# A nanobody against the N-terminal helix of a SnoaL-like domain

A helical leucine, ringed by side chains from two nanobody loops, marks the modelled binding site on the target, a SnoaL-like domain-containing protein from Flavobacteriales. All structures and outcomes here are computed: each verdict comes from a predicted complex, and none from an assay.

Target sequence: MNLPVIILELLKAQADFDSKAYSECFSDTALVYDENEIHKGPDEIMKWNEKTNKMYQTQLEVLEFATSNTTNILTTKGTGTFEGSPIVLKYHFELKDGKINSLKITA

Starting nanobody: QVQLVESGGGLVQSGDSLRLSCTASGRIKRFLIMGWYRQAPGKRRELVADIDFLGNTNYADSVKGRFTISRDNTKDTVYLQMNSLKPEDTAVYYCNALYGSTGEEYWGKGTQVTVSS

Backbone model:
Amino acid sequence: MNLPVIILELLKAQADFDSKAYSECFSDTALVYDENEIHKGPDEIMKWNEKTNKMYQTQLEVLEFATSNTTNILTTKGTGTFEGSPIVLKYHFELKDGKINSLKITA
Amino acid sequence: QVQLVESGGGLVQSGDSLRLSCTASGRIKRFLIMGWYRQAPGKRRELVADIDFLGNTNYADSVKGRFTISRDNTKDTVYLQMNSLKPEDTAVYYCNALYGSTGEEYWGKGTQVTVSS
């Protein structure tokens, strides 16, 4: 399973709970859609990731990666302190110029 | 400063095996990708094998089934087990490590592998 380098960097940042490194994976205009909320740009994404890291300490195990012309879907097993853990989470990436331009997280 | 130190090269006969190792020294944490490249005289440096921090591997077609890459993240060490060596595998083998999003890439000084017929 070959992951794009930027997705590998995101996974490493998440494993380290490094929200600055996490946010640096995103383009300046990137959008993150999670739990019916939208986080726009690296600063909002960093603060969102800091908050969720503090609350849930989520660890991700890669289960599958599927790619098409416009969509990259990473299927993970998320383990954390949230109710219902562990849960399968699908990360839908749009990549542009070696950065994440859009991320949608679905259960 | 990060230094990559290779070992395990040498002169062997066709059909023999060698195991290369490369250890990163310095303050850098676990690398995103570590791997091996090789360069024969008069040729371009080519990827032999790499392995990411999750354990996913890539191999050049010319070495598939003969070479195995592995890593020990606790020691920042990558290994290349080279079986069924051929004269065509003769090259300088370079350790390579990619740290992060800035593309910080580090190279070893290389170790010579020579396979005689």

Numbering runs sequentially along each chain, not by an antibody scheme. The leucine is target Leu8, and the nanobody surrounds it with Leu32 and Ile33 from CDR1 and Asp52, Phe53 and Leu54 from CDR2. Nanobody Ser101, in CDR3, hydrogen-bonds to target Glu9. Every mutation is in the nanobody, and each variant is built on and compared with the current lead, initially the starting design.

## CDR1 and CDR2 around target Leu8

Leu32 to Asp with Phe53 to Leu gives a much lower predicted affinity. In the current lead, Leu32 lies against target Leu8, Glu9 and Lys12, and Phe53 covers target Leu8, Leu11 and Lys12. The variant cannot be placed reliably, so its contacts are unknown. A carboxylate near Leu8 and Glu9 is plausibly unfavorable, as is losing the aromatic ring.

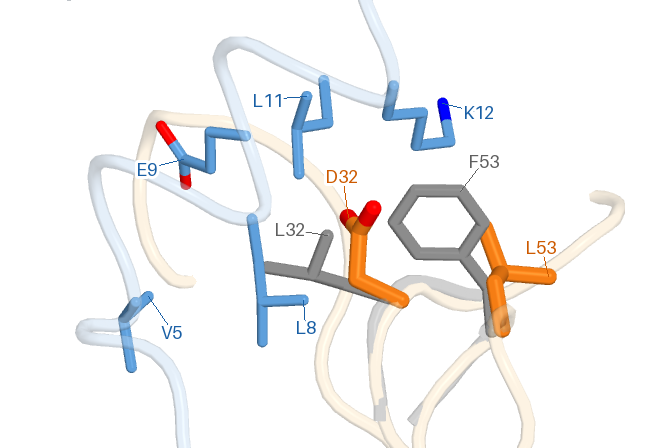
Leu32 to Asp and Phe53 to Leu, overlaid on the earlier pose near target Leu8, Glu9, Leu11 and Lys12, with old side chains gray, new ones orange and target residues blue. Here and below, any dashes link polar atoms that lie close in one sampled model; a bond that most other predictions lack is treated as absent in the text.

Predicted affinity also falls sharply for Leu32 to Phe with Thr57 to Val, and the binding mode is uncertain. Thr57 has no consistent target contact, so suspicion falls on position 32, where a rigid ring may fit the helix poorly. An indirect effect of Val57 on CDR2 remains possible.

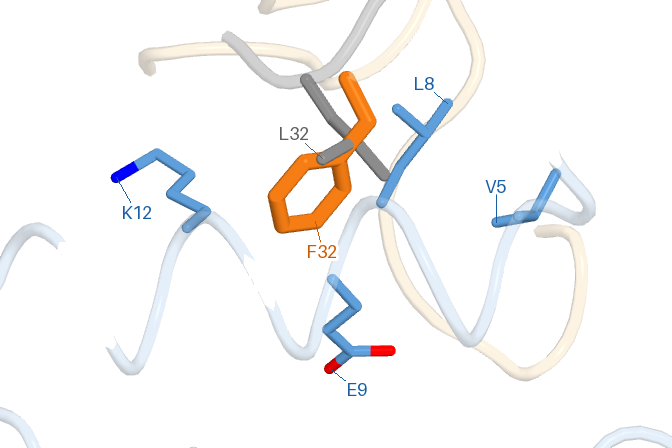
Leu32 to Phe, with target Val5, Leu8, Glu9 and Lys12.

Combining Asp52 to Trp with Phe53 to Ile leaves predicted affinity far lower. Both original residues touch target Leu8, and no dependable pose emerges without them. The large indole may crowd the helix, or isoleucine may cover less of it than phenylalanine does.

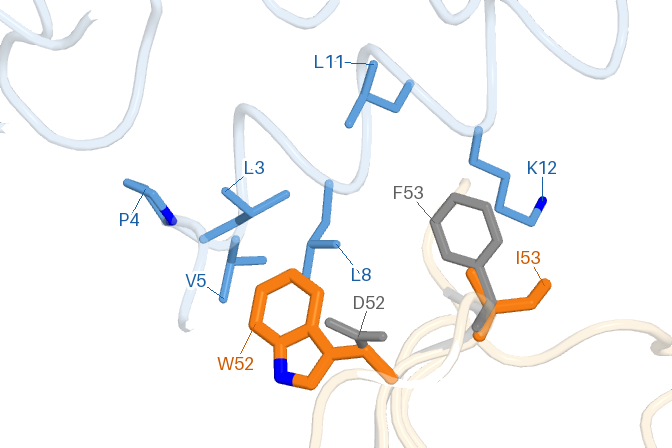
Asp52 to Trp and Phe53 to Ile, overlaid on the earlier pose near target Val5, Leu8, Leu11 and Lys12.

Leu54 to Ile, on its own, lowers predicted affinity. Leucine contacts target Leu8, while isoleucine also reaches target Leu3 and Val62. The wider contact does not explain the loss; branching closer to the backbone may suit this CDR2 position less well.

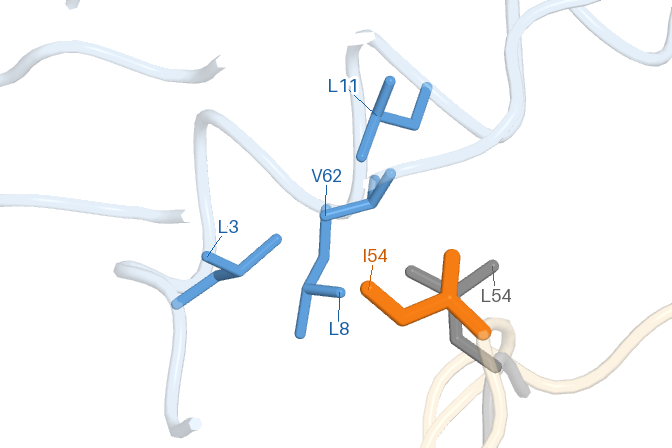
Leu54 to Ile, with target Leu3, Leu8, Leu11 and Val62.

With Leu32 to Phe and Asn56 to Val, predicted affinity is much lower. Asn56 normally rests against target Met1, but this variant has no trustworthy pose. Phe32 has now accompanied a large loss with different partners, which strengthens the case against it without isolating it.

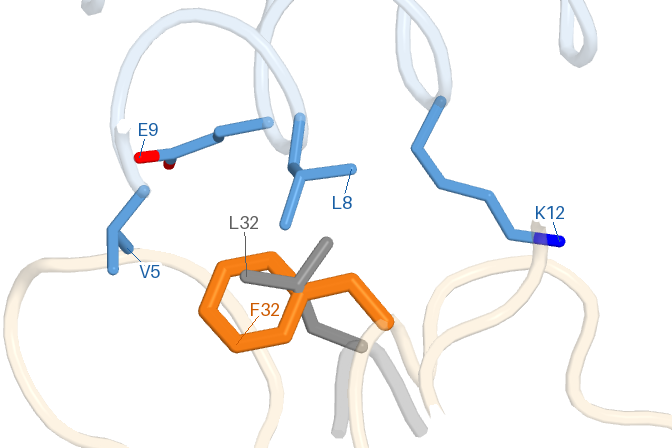
Leu32 to Phe, beside target Val5, Leu8, Glu9 and Lys12.

Phe53 to Leu together with Leu54 to Val reduces predicted affinity. Both mutations shrink side chains that touch target Leu8, and the resulting pose is uncertain. Hydrophobic character alone seems insufficient here; size and shape probably matter too.

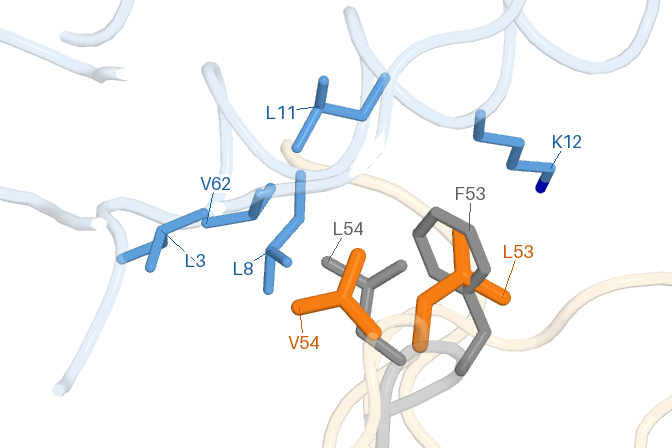
Phe53 to Leu and Leu54 to Val, with target Leu3, Leu8, Leu11, Lys12 and Val62.

## CDR3 and neighboring loops along the helix

Gly100 to Asn makes predicted affinity much higher. Glycine only grazes target Glu9, and asparagine makes similarly light contact with Glu9 and Val5. The larger change is in its neighbors: nanobody Leu98 now meets target Val5, and Ser101 meets target Val5 and Ile6. Replacing a flexible glycine may settle CDR3 against the helix. This variant becomes the current lead.

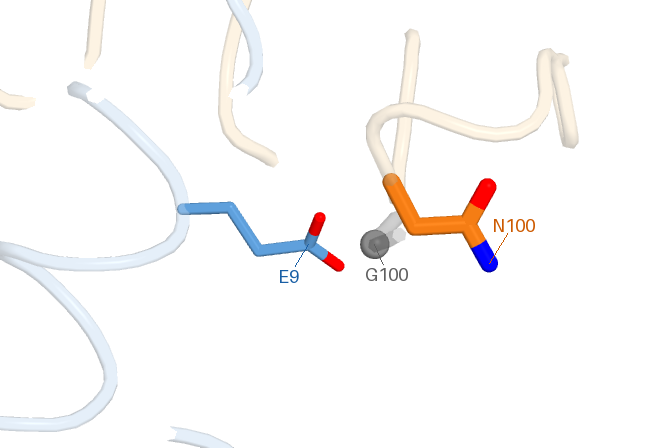
Gly100 to Asn, with target Glu9.

Ile33 to Trp with Asn100 to His brings a steep drop in predicted affinity. Trp33 still contacts target Leu8, while His100 brushes target Glu9, Lys12 and Ala21 and no longer Val5. Nanobody Arg30 and Tyr99 gain contacts with target Ala15 and Lys12, respectively. However, nanobody Leu98 and Ser101 leave Val5, and Asn58 loses its hydrogen bond to target Asn2. Either bulkier residue may shift the nanobody away from the start of the helix.

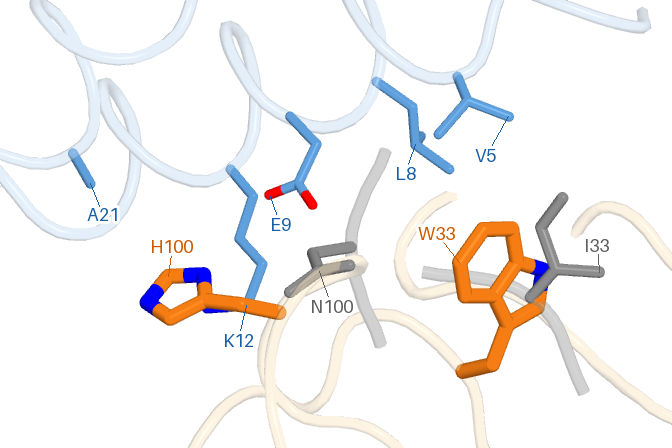
Ile33 to Trp and Asn100 to His, with target Val5, Leu8, Glu9, Lys12 and Ala21.

For Leu32 to Tyr plus Phe53 to Tyr, predicted affinity is far lower. No reliable pose replaces the original contacts around target Leu8 and Lys12. Extra bulk at position 32 could be responsible, as could hydroxyl groups buried without hydrogen-bond partners.

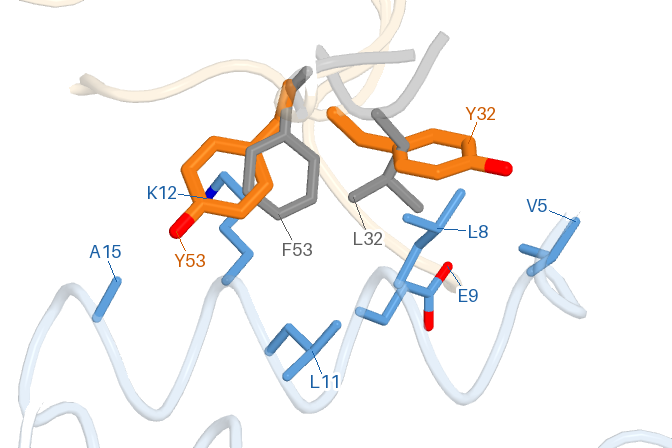
Leu32 to Tyr and Phe53 to Tyr, with target Leu8, Glu9, Leu11 and Lys12.

Asn56 to Ser paired with Ser101 to Gly has a lower predicted affinity. Ser56 exchanges the packing against target Met1 for a hydrogen bond to its backbone. Gly101 keeps the backbone hydrogen bond to target Glu9 but loses the side-chain one, along with the contacts to target Val5 and Ile6. Nanobody Leu98 also leaves Val5. A looser CDR3 is a likely cause, though Ser56 may contribute.

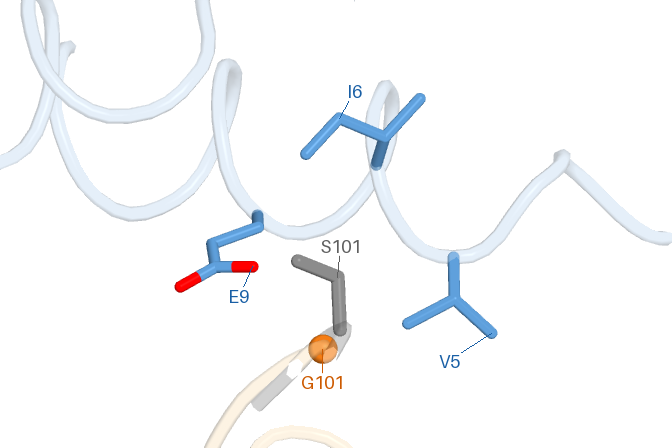
Ser101 to Gly, with target Val5, Ile6 and Glu9.

Phe53 to Asp and Asn100 to Asp together cut predicted affinity sharply, and the nanobody cannot be positioned with confidence. In the current lead's geometry, Asp53 would bring charge to target Leu8 and Leu11, and Asp100 would lie near acidic target Glu9. Either could be costly.

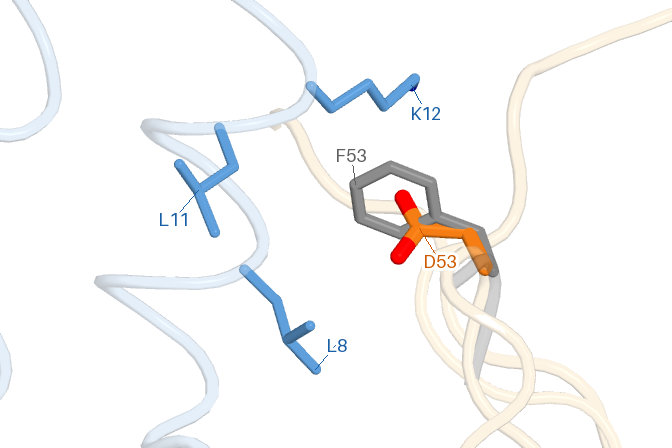
Phe53 to Asp, overlaid on the earlier pose near target Leu8, Leu11 and Lys12.

## The rim of the interface

Arg30 to Met with Asn56 to Phe raises predicted affinity. In CDR1, Met30 preserves arginine's packing and backbone hydrogen bond with target Lys12 but gives up a salt bridge to target Asp16. In CDR2, Phe56 keeps the contact with target Met1 and extends to target Val62. Covering this nonpolar patch is a plausible benefit, although the two effects cannot be separated. Both mutations pass into the current lead.

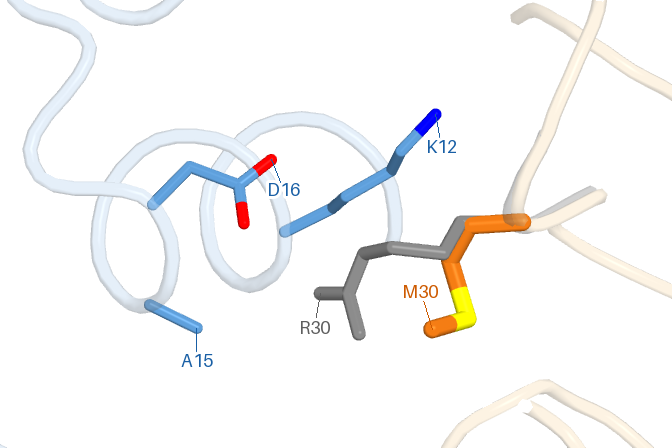
Arg30 to Met, with target Lys12, Ala15 and Asp16.

Predicted affinity is lower after Glu105 to Asn. Neither residue at this CDR3 position contacts the target consistently, yet nanobody Ser101 loses touch with target Val5. The effect appears indirect, perhaps through the conformation of the loop.

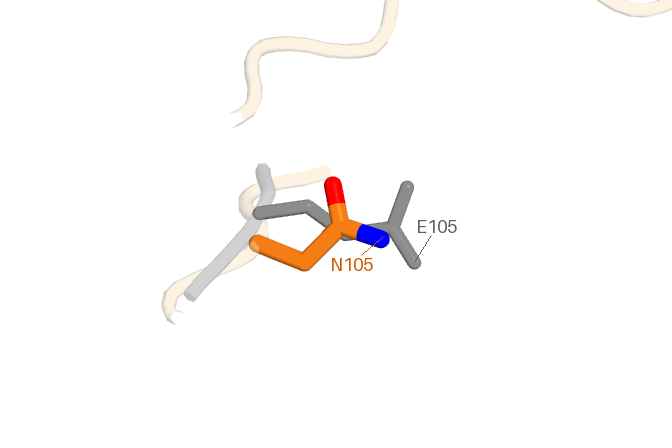
Glu105 to Asn, with no target residue close enough to be drawn.

Lys29 to Ser leaves predicted affinity essentially unchanged. Lys29, in CDR1, only skims target Lys12, whereas Ser29 forms a backbone hydrogen bond with it. Nanobody Met30 meanwhile loses its own hydrogen bond and packing there, so gain and loss may cancel. The current lead keeps Lys29.

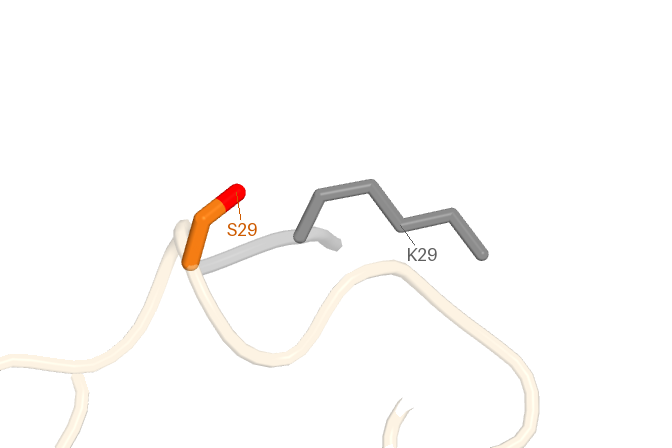
Lys29 to Ser, with the old binder overlaid on the new pose and no target residue near enough to show.

Asn58 to Gln combined with Tyr99 to Phe lowers predicted affinity. In CDR2, the longer Gln58 makes fuller contact with target Asn2, which Asn58 only grazes in the current lead. In CDR3, Phe99 loses tyrosine's faint contact with target Lys12. These small changes offer no clear explanation.

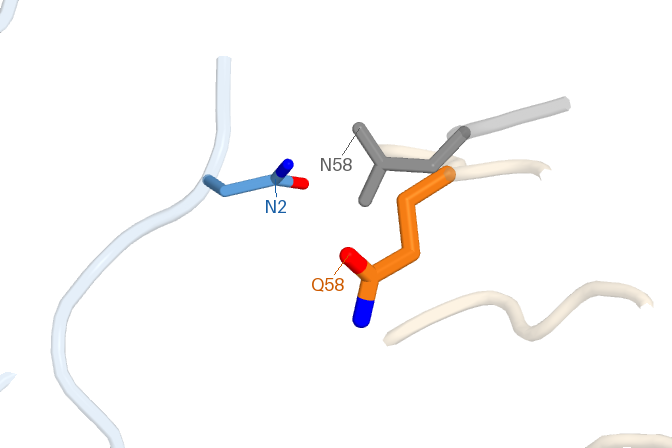
Asn58 to Gln, with target Asn2.

Lys29 to Ser with Thr102 to Arg yields a higher predicted affinity. Ser29 again takes over the backbone hydrogen bond to target Lys12 as Met30 withdraws. Thr102, in CDR3, has no lasting target contact, while Arg102 comes close to target Lys99. Since Ser29 alone is neutral, the gain points to Arg102 or to the combination. The contacts do not explain it, because neighboring positive charges should repel. Both mutations are kept.

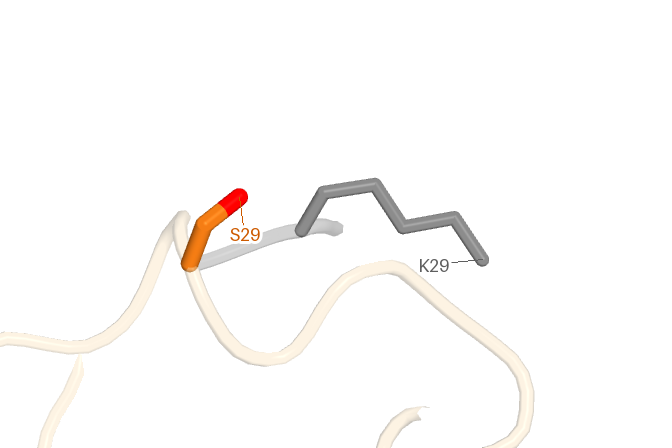
Lys29 to Ser, shown with the old binder laid over the new pose and no target residue within drawing range.

## The resulting interface

The best design overall carries Lys29 to Ser, Arg30 to Met, Asn56 to Phe, Gly100 to Asn and Thr102 to Arg. Its predicted affinity is much higher than that of the starting nanobody, and its interface is modelled with confidence.

Final nanobody: QVQLVESGGGLVQSGDSLRLSCTASGRISMFLIMGWYRQAPGKRRELVADIDFLGFTNYADSVKGRFTISRDNTKDTVYLQMNSLKPEDTAVYYCNALYNSRGEEYWGKGTQVTVSS

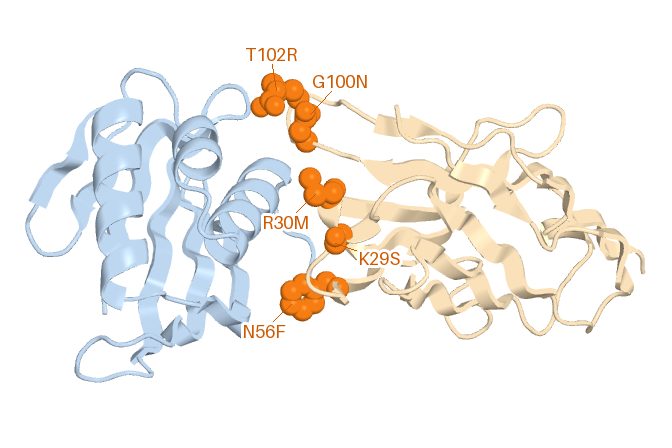
The whole final complex, with the target pale blue, the nanobody pale orange and side chains that differ from the start as orange spheres.

## What the target wants from a binder

The predictions favor a closely fitted, mostly nonpolar cover for target Leu8 and its neighbors Leu11 and Lys12. The nanobody supplies this with aliphatic Leu32, Ile33 and Leu54 and aromatic Phe53, alongside Asp52. Every variant that alters this group has lower predicted affinity, although only Leu54 is tested alone. Added charge, larger rings and smaller or differently branched substitutes are best avoided here.

At target Val5, Ile6 and Glu9, the predictions favor asparagine over glycine at nanobody position 100, a small hydrogen-bonding serine at 101 and nonpolar contact from Leu98. Variants that lose CDR3 contact with Val5 all fare worse, and Glu105 is worth retaining despite its lack of steady target contact.

The rim appears more tolerant. The favored design has an aromatic residue at nanobody position 56, spanning target Met1 and Val62, and a CDR1 backbone hydrogen bond to target Lys12, while the salt bridge to target Asp16 appears dispensable. Arg102 is favored in combination with Ser29, but for no evident structural reason, so it offers no general rule for placing charge on this surface.